The target is a protein from Selenomonadaceae annotated as a beta-D-galactosidase. Its site spans several strands and their adjoining loops, mixing hydrophobic, polar and charged side chains.

Target sequence: MVLGKIKEVSSGFTKFPEAIRKALFFLAEHNFNEMKDGTYPIDGKNSYAILQRYTTRLPESGKPEAHRQYVDIQYMVRGQEELGWCPLNPELIEVAPYDIDKDIVFYERLVPGSSVVLDEGTFAVLYPADVHRPCGSLDGKLAPVTKVVVKIAVDYIK

The starting design is a helical minibinder of 64 residues: QRVKTFDELYAEAEALAKEAEARYGIKSNDPKAIELGGLYHMIYHANDPAMLQSVIDQLRELLQ

Predicted starting complex, target first:
């Protein structure tokens, strides 16, 4: 998992692969507060953004998840949330088998569990080995957020 | 004036998403299949009725 601020993308993140840098520039160049929820192409099916508005949930009410075919960039436009994290490891218990068509697997709990705060302007790059539990409320306070999730096909990053 | 529950909205969204998947697929170059992938992501992370209603509205437009 790589954390950063979108305002630093041009000065601090030149070591990212081109596909990830392109997505970070897309995030920096748009005013998502003026855009409606939905899916926005960056490079066809290889890279696209999902803009969504929702209310955070108690962290433990969500299931940790991972992806195998796509990298996530989770970017907080407005508000803040807790992002739970652990590395992929053999002690994780799958709630259901990996869904190849939807590129998702869910786990019962993080093992071991860590967490970070995604506040306004923060992004997290989540690779297939980054098990994550998004959308978590902070201090039990459910609050509205605006978040963009960029999906980048792993094969596109090569 | 009946307000749908979260569970009722979730079931409606999931049913519409399955209908769209049967029509357009989920892993194709069809722009509608790409949009459906984003809508499934929103369903998996939804935790309030307003977000689910927004997803339902988008699915109904997709199926028109």
């Amino acid at each position: 998992m790589v954390l950063g601020k979108i305002k630093e993308v041009s000065s601090g993140f030149t070591k990212f692969p081109e596909a990830i840098r392109k997505a970070l520039f897309f995030l920096a160049e748009h005013n998502f507060n003026e855009m409606k929820d939905g899916t926005y192409p960056i490079d066809g099916k290889n890279s696209y953004a999902i803009l969504q508005r929702y209310t955070t949930r108690l962290p433990e009410s969500g299931k940790p998840e991972a992806h195998r075919q796509y990298v996530d960039i989770q970017y907080m436009v407005r508000g803040q949330e807790e992002l739970g994290w652990c590395p992929l490891n053999p002690e994780l218990i799958e709630v259901a088998p990996y869904d190849i068509d939807k590129d998702i697997v869910f786990y019962e709990r993080l093992v071991p569990g860590s967490s970070v705060v995604l506040d306004e302007g923060t992004f997290a790059v989540l690779y297939p080995a980054d098990v994550h539990r998004p959308c978590g409320s902070l201090d039990g306070k459910l609050a509205p957020v605006t978040k963009v999730v960029v999906k980048i096909a792993v094969d596109y990053i090569k | 004036q009946r307000v749908k529950t979260f569970d009722e909205l979730y079931a409606e969204a999931e049913a519409l998403a399955k209908e769209a998947e049967a029509r357009y697929g989920i892993k194709s170059n069809d722009p509608k299949a790409i949009e459906l992938g984003g809508l499934y992501h929103m369903i998996y992370h939804a935790n309030d009725p307003a977000m689910l209603q927004s997803v339902i509205d988008q699915l109904r437009e997709l199926l028109q």

All structures and outcomes here come from comparing computer predictions, not from measurements. Each round changes the baseline, the best design so far.

## Round 1

The binder's Lys27 contacts target Gln69, Ile100 and Asp101, its Met51 rests on target Gln52 and Tyr54, and its Gln58 makes little contact. How would lysine 27 to valine, methionine 51 to glutamine and glutamine 58 to tyrosine change engagement with the target?

They greatly weaken predicted engagement. No reliable bound arrangement emerges, so contacts cannot explain the loss.

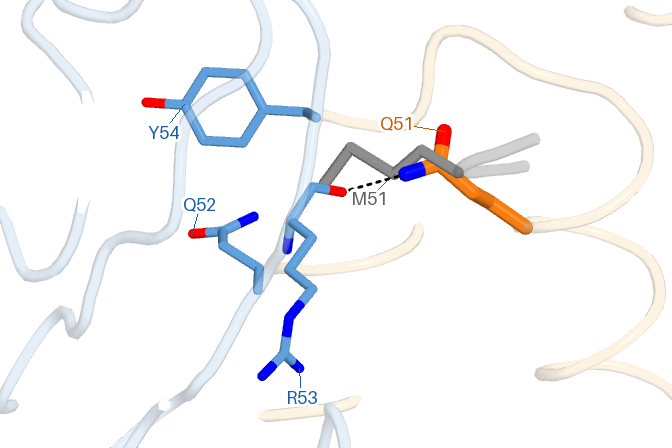
Methionine 51 to glutamine beside target Gln52 and Tyr54, with the old side chain gray, the new one orange and target residues blue. These views use one predicted model apiece and draw its polar contacts as dashes; some don't hold up in repeat predictions, and the text doesn't count them.

## Round 2

Binder Met42 lies against target Gly38 and Ile50. Does a variant with methionine 42 to isoleucine, plus serine 28 to glycine and glutamine 53 to glutamate at positions without steady contacts, bind less well than the baseline?

Yes, it is predicted to bind less well. Ile42 keeps only target Ile50, and nearby contacts with target Thr55, Arg57 and Glu65 loosen, suggesting that the end of helix 2 shifts.

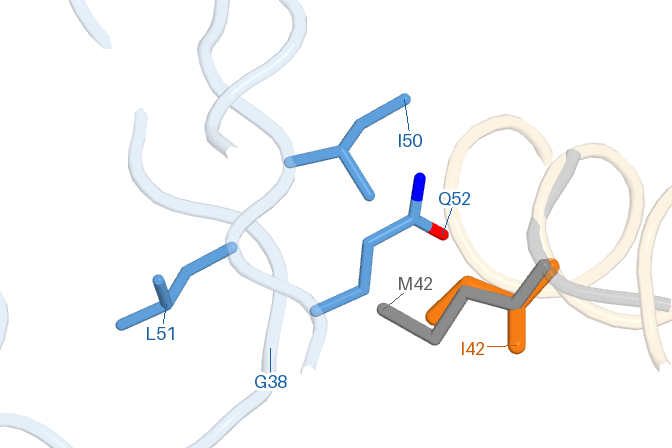
Methionine 42 to isoleucine, with target Gly38 and Ile50.

## Round 3

Binder Tyr40 and Tyr44 both touch target Lys102, and Tyr44 also meets target Ile104 and Phe106. Is tyrosine 40 to tryptophan with tyrosine 44 to leucine beneficial, detrimental or neutral?

Beneficial, by prediction, and both are kept. Each still touches target Lys102, while Leu44 retains target Ile104 but not Phe106. The pair may better fit the lysine's hydrocarbon stem.

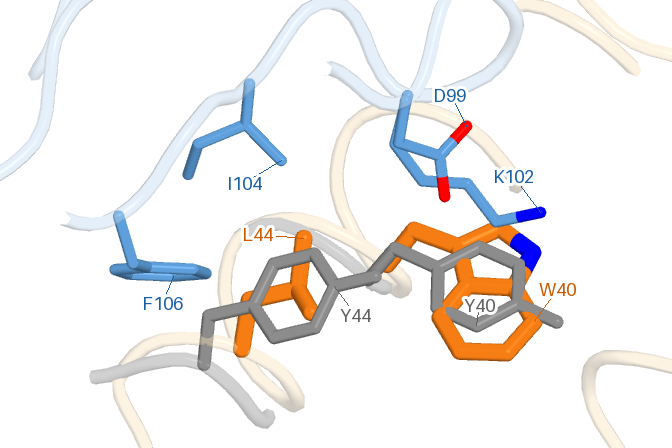
Tyrosine 44 to leucine and tyrosine 40 to tryptophan, with target Lys102, Ile104 and Phe106.

## Round 4

Binder Ile34 sits on target Gly44, Lys45 and Tyr48, binder Leu39 grazes target Thr39, and binder Leu44 meets target Lys102 and Ile104. How would isoleucine 34 to methionine, leucine 39 to phenylalanine and leucine 44 to tyrosine affect engagement?

Modelled engagement weakens sharply, leaving the binder's placement uncertain. Added bulk along helix 2 is one possible cause.

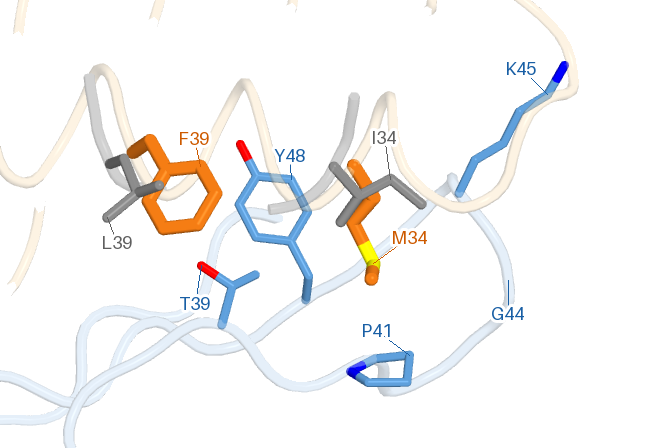
Isoleucine 34 to methionine and leucine 39 to phenylalanine, near target Thr39 and Tyr48.

## Round 5

Binder Asn29 touches target Lys45 and hydrogen-bonds to its backbone, while binder Gly37 has no steady partner. With asparagine 29 to tryptophan and glycine 37 to arginine, does the design bind less well?

No, predicted binding improves, and both carry forward. Trp29 keeps the hydrogen bond and spreads over target Gly44 through Tyr48, plus Tyr70. Binder Arg37 also leans on Tyr48. The larger side chains probably bury more of this patch.

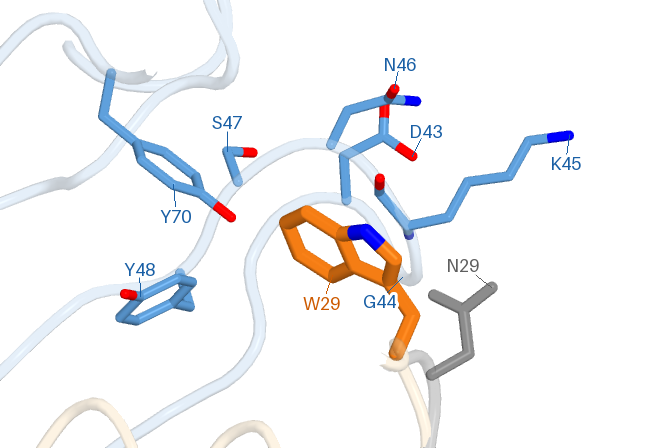
Asparagine 29 to tryptophan, with target Lys45, Tyr48 and Tyr70.

## Round 6

Binder Met42 touches target Gly38 and Ile50, binder His45 hydrogen-bonds to target Glu65, and binder Met51 rests on target Tyr54. Are methionine 42 to valine, histidine 45 to asparagine and methionine 51 to glutamine together beneficial, detrimental or neutral?

Beneficial in the model, so all three join the baseline. Asn45 keeps the Glu65 bond and adds one from its backbone to target Arg57, while binder Gln51 bonds to target Gln52. These polar links may outweigh Val42's sparse packing.

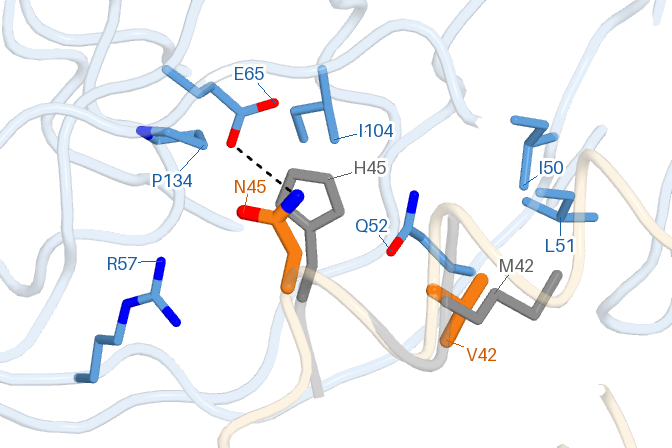
Histidine 45 to asparagine and methionine 42 to valine, with target Ile50, Arg57 and Glu65.

## Round 7

Binder His41 nestles against target Ile50 and Val149 and hydrogen-bonds to target Gln52, whereas binder Gln58 only skims the surface. What would histidine 41 to arginine and glutamine 58 to valine do to engagement?

Predicted engagement becomes much weaker. Arg41 loses the Gln52 and Val149 contacts and brings a positive charge near target Lys151, which probably repels it.

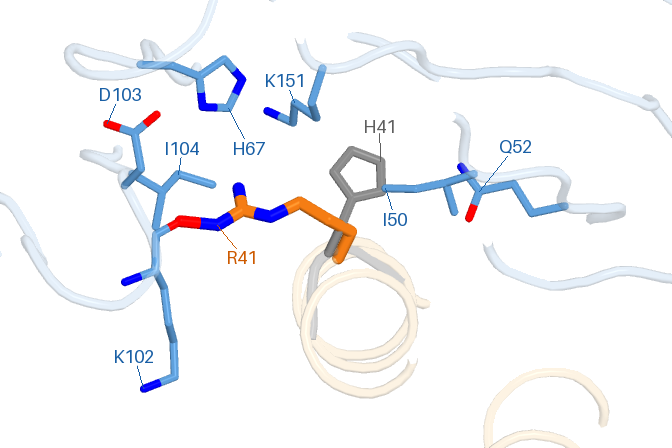
Histidine 41 to arginine, with target Ile50, Gln52 and Lys151.

## Round 8

Binder Trp29 covers the target's Lys45 patch, and binder His41 meets target Ile50, Gln52 and Val149. Does the variant with tryptophan 29 to asparagine and histidine 41 to aspartate bind less well?

No, about as well by prediction, and the baseline stays. Asn29 reaches only Lys45, but Asp41 forms a salt bridge with target Lys151. That attraction may offset the lost packing.

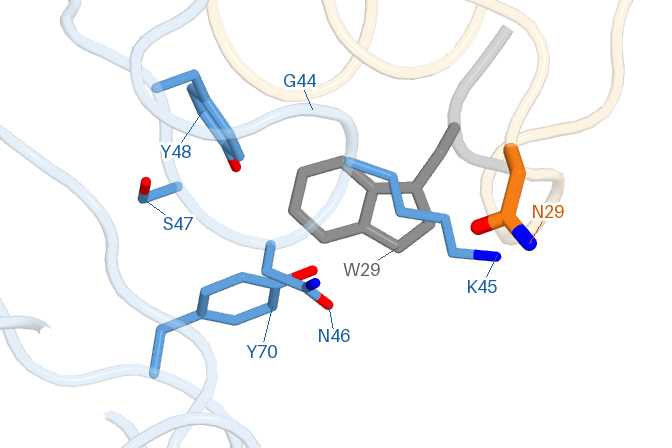
Tryptophan 29 to asparagine, with target Lys45, Tyr48 and Tyr70.

## Round 9

Binder Glu21 forms a salt bridge with target Lys102, binder Trp40 touches the same lysine, and binder Arg37 lies on target Tyr48. Is combining glutamate 21 to histidine, arginine 37 to tyrosine and tryptophan 40 to tyrosine beneficial, detrimental or neutral?

Strongly detrimental, as computed. Both tyrosines keep the old partners, but binder Glu14 takes over the salt bridge and Trp29 loses part of its patch, suggesting that the binder sits differently.

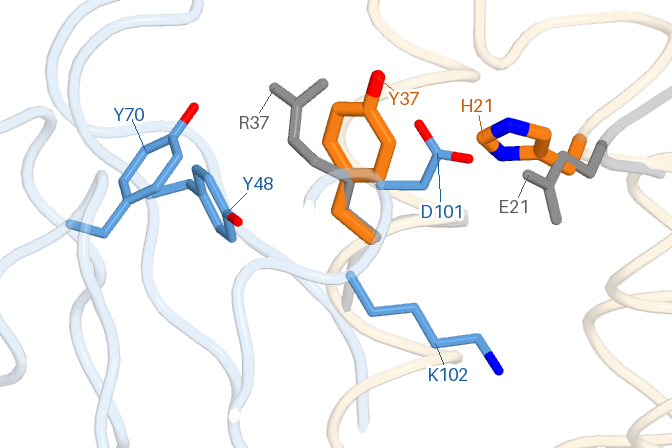
Glutamate 21 to histidine and arginine 37 to tyrosine, with target Tyr48, Asp101 and Lys102.

## Round 10

Binder Ile26 brushes target Asp101 and Lys102, and binder Asn45 bonds to target Arg57 and Glu65. How would isoleucine 26 to lysine and asparagine 45 to histidine alter engagement?

They markedly weaken modelled engagement. His45 holds only Glu65, Lys26 finds no lasting partner, and binder Glu21 loses its salt bridge. Losing polar links in separate places may explain the drop.

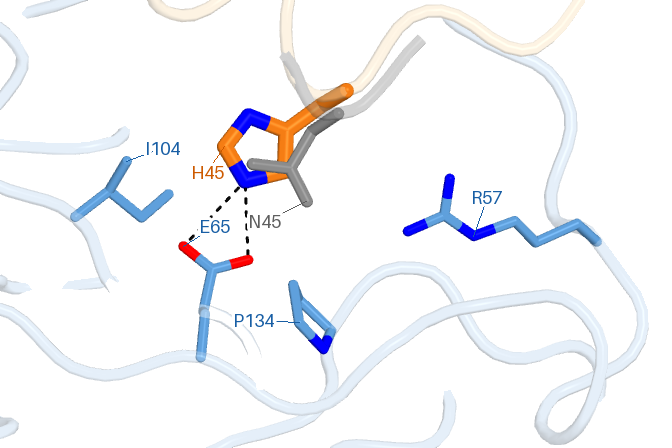
Asparagine 45 to histidine, with target Arg57 and Glu65.

## Round 11

Binder Val42 and Ala46 make only glancing contact, while binder Gln51 engages target Gln52 and Tyr54. With valine 42 to asparagine, alanine 46 to aspartate and glutamine 51 to glutamate, does the design bind less well?

Yes, far less well in the prediction, which finds no dependable complex. Burying the new polar and acidic groups may be costly, though no contacts confirm this.

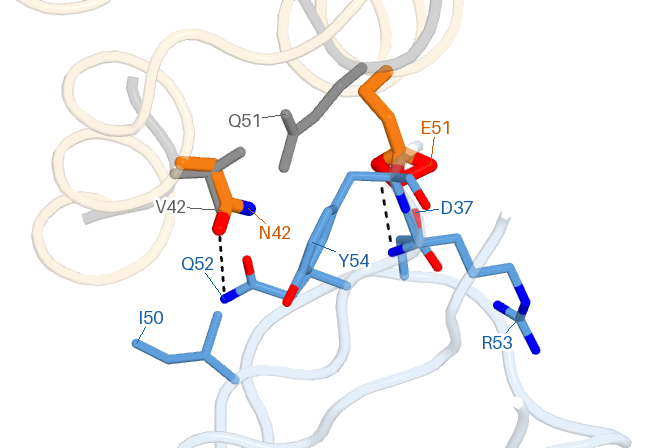
Glutamine 51 to glutamate and valine 42 to asparagine, near target Ile50, Gln52 and Tyr54.

## Round 12

Binder Ile26 just reaches target Asp101 and Lys102, and binder Ile43 and Pro49 lack steady contacts. Which describes isoleucine 26 to leucine, isoleucine 43 to leucine and proline 49 to glutamate: beneficial, detrimental or neutral?

Beneficial, by prediction, and all are kept. Leu26 settles against target Asp101 and binder Asn47 gains a hydrogen bond to target Arg57, although binder Asp48 and Gln51 each lose one. Leu43 and Glu49 remain off the interface and might help through helix geometry.

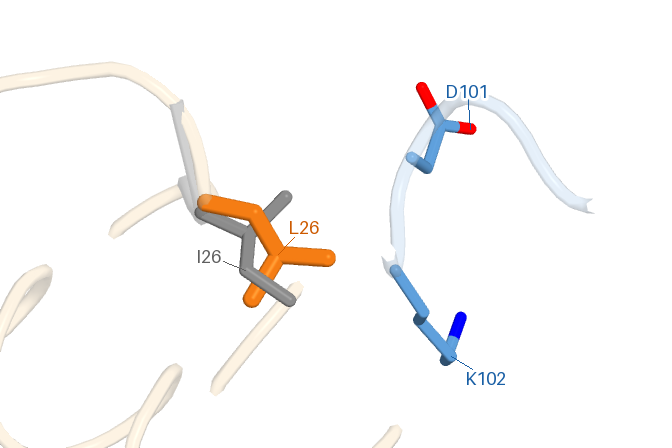
Isoleucine 26 to leucine, with target Asp101 and Lys102.

## Round 13

Binder Trp29 covers target Gly44, Lys45, Asn46 and Tyr48, binder Asn47 meets target Arg57 and Cys135, and binder Ser54 grazes target Asp37. How would tryptophan 29 to glutamine, asparagine 47 to glutamate and serine 54 to asparagine change engagement?

They weaken predicted engagement. Glu47 gains a salt bridge to target Arg57 and a hydrogen bond to target Ser61, but Gln29 touches only Lys45. The lost aromatic surface may outweigh those gains.

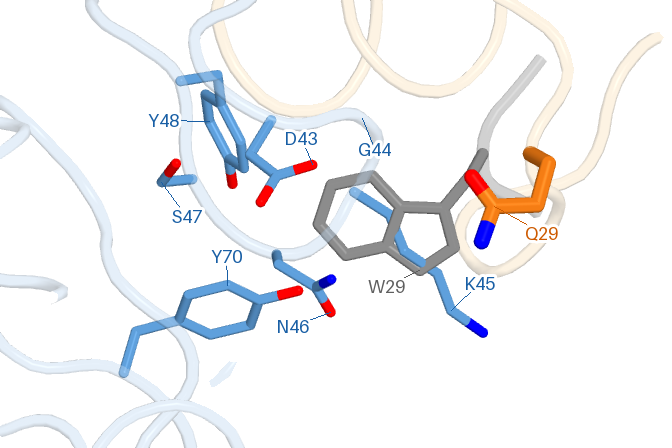
Tryptophan 29 to glutamine, with target Gly44, Lys45, Asn46 and Tyr48.

## Round 14

Binder Trp29 spans the target's Lys45 patch, and binder Trp40 presses on target Lys102. Does the variant with tryptophan 29 to asparagine and tryptophan 40 to leucine bind less well?

Yes, computed binding is weaker. Asn29 retains just Lys45, Leu40 scarcely reaches Lys102, and binder Glu21 loses its salt bridge. The smaller side chains probably leave both patches less well covered.

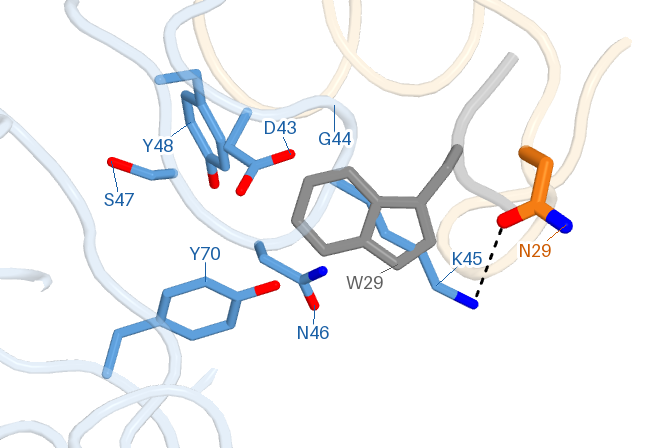
Tryptophan 29 to asparagine, with target Gly44, Lys45 and Tyr48.

## Round 15

The binder's tryptophans occupy those same patches, and its Asn47 hydrogen-bonds to target Arg57. Are tryptophan 29 to asparagine, tryptophan 40 to leucine and asparagine 47 to glutamine together beneficial, detrimental or neutral?

Detrimental in the model. Packing again shrinks at positions 29 and 40, and Gln47 trades target Arg57 for target Tyr54. The longer amide apparently cannot make up for the missing rings.

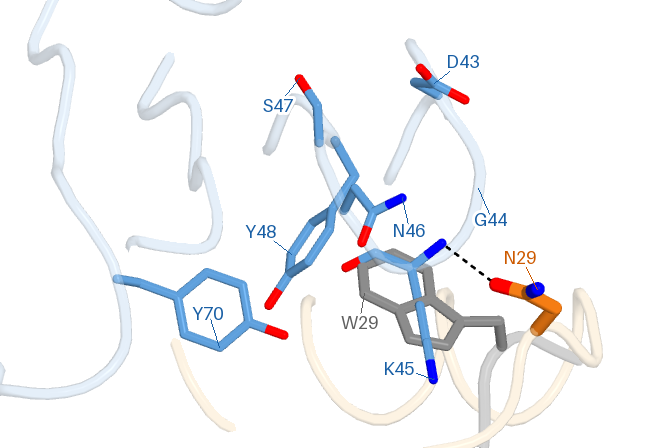
Tryptophan 29 to asparagine, beside target Lys45, Asn46 and Tyr48.

## Round 16

Binder Lys27 forms a salt bridge with target Asp101, and binder Ile34 touches target Tyr48. How would lysine 27 to histidine and isoleucine 34 to phenylalanine affect engagement?

They weaken predicted engagement. His27 replaces the salt bridge with hydrogen bonds, and Phe34 adds target Thr39 and Pro41. Binder Trp29 loses some packing and its hydrogen bond, perhaps crowded by the new ring.

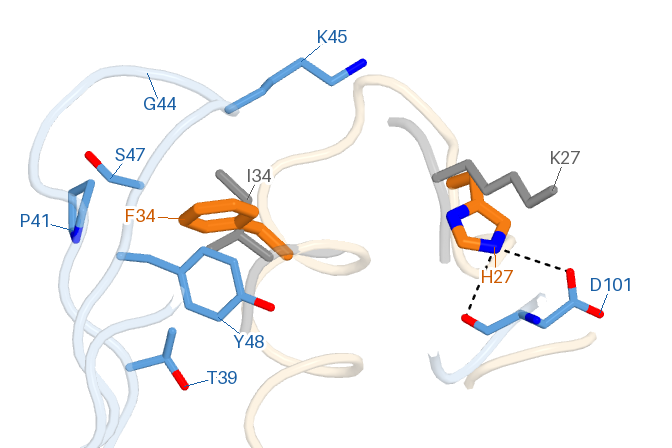
Isoleucine 34 to phenylalanine and lysine 27 to histidine, with target Thr39, Pro41, Tyr48 and Asp101.

## What this target wants

The best design comes from round 12 and carries the changes from rounds 3, 5 and 6 as well. It is predicted to bind far better than the start, with a confidently modelled interface.

Final sequence: QRVKTFDELYAEAEALAKEAEARYGLKSWDPKAIELRGLWHVLLNANDEAQLQSVIDQLRELLQ

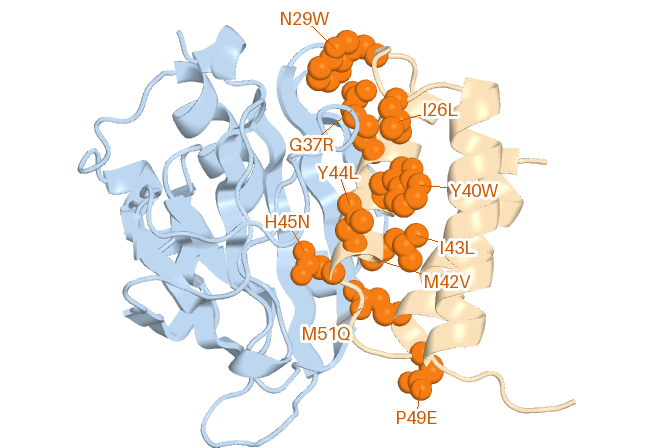
The whole final complex, with the target pale blue, the binder pale orange and side chains that differ from the start as orange spheres.

The predictions favor a broad aromatic side chain at binder position 29, covering the region around target Lys45 and Tyr48. At the target's Asp101 and Lys102, they favor complementary charges from binder Lys27 and Glu21, with packing from Leu26, Trp40 and Leu44. Binder His41 suits target Ile50, Gln52 and Val149, while short amides at binder positions 45 and 47 supply hydrogen bonds around target Arg57 and Glu65.

The predictions disfavor a positive charge at binder position 41 near target Lys151, extra bulk around binder position 34, and losing either salt bridge. They also disfavor shrinking Trp29, which is tolerated only alongside aspartate at position 41. Because every round combines changes, these preferences for single positions remain inferences.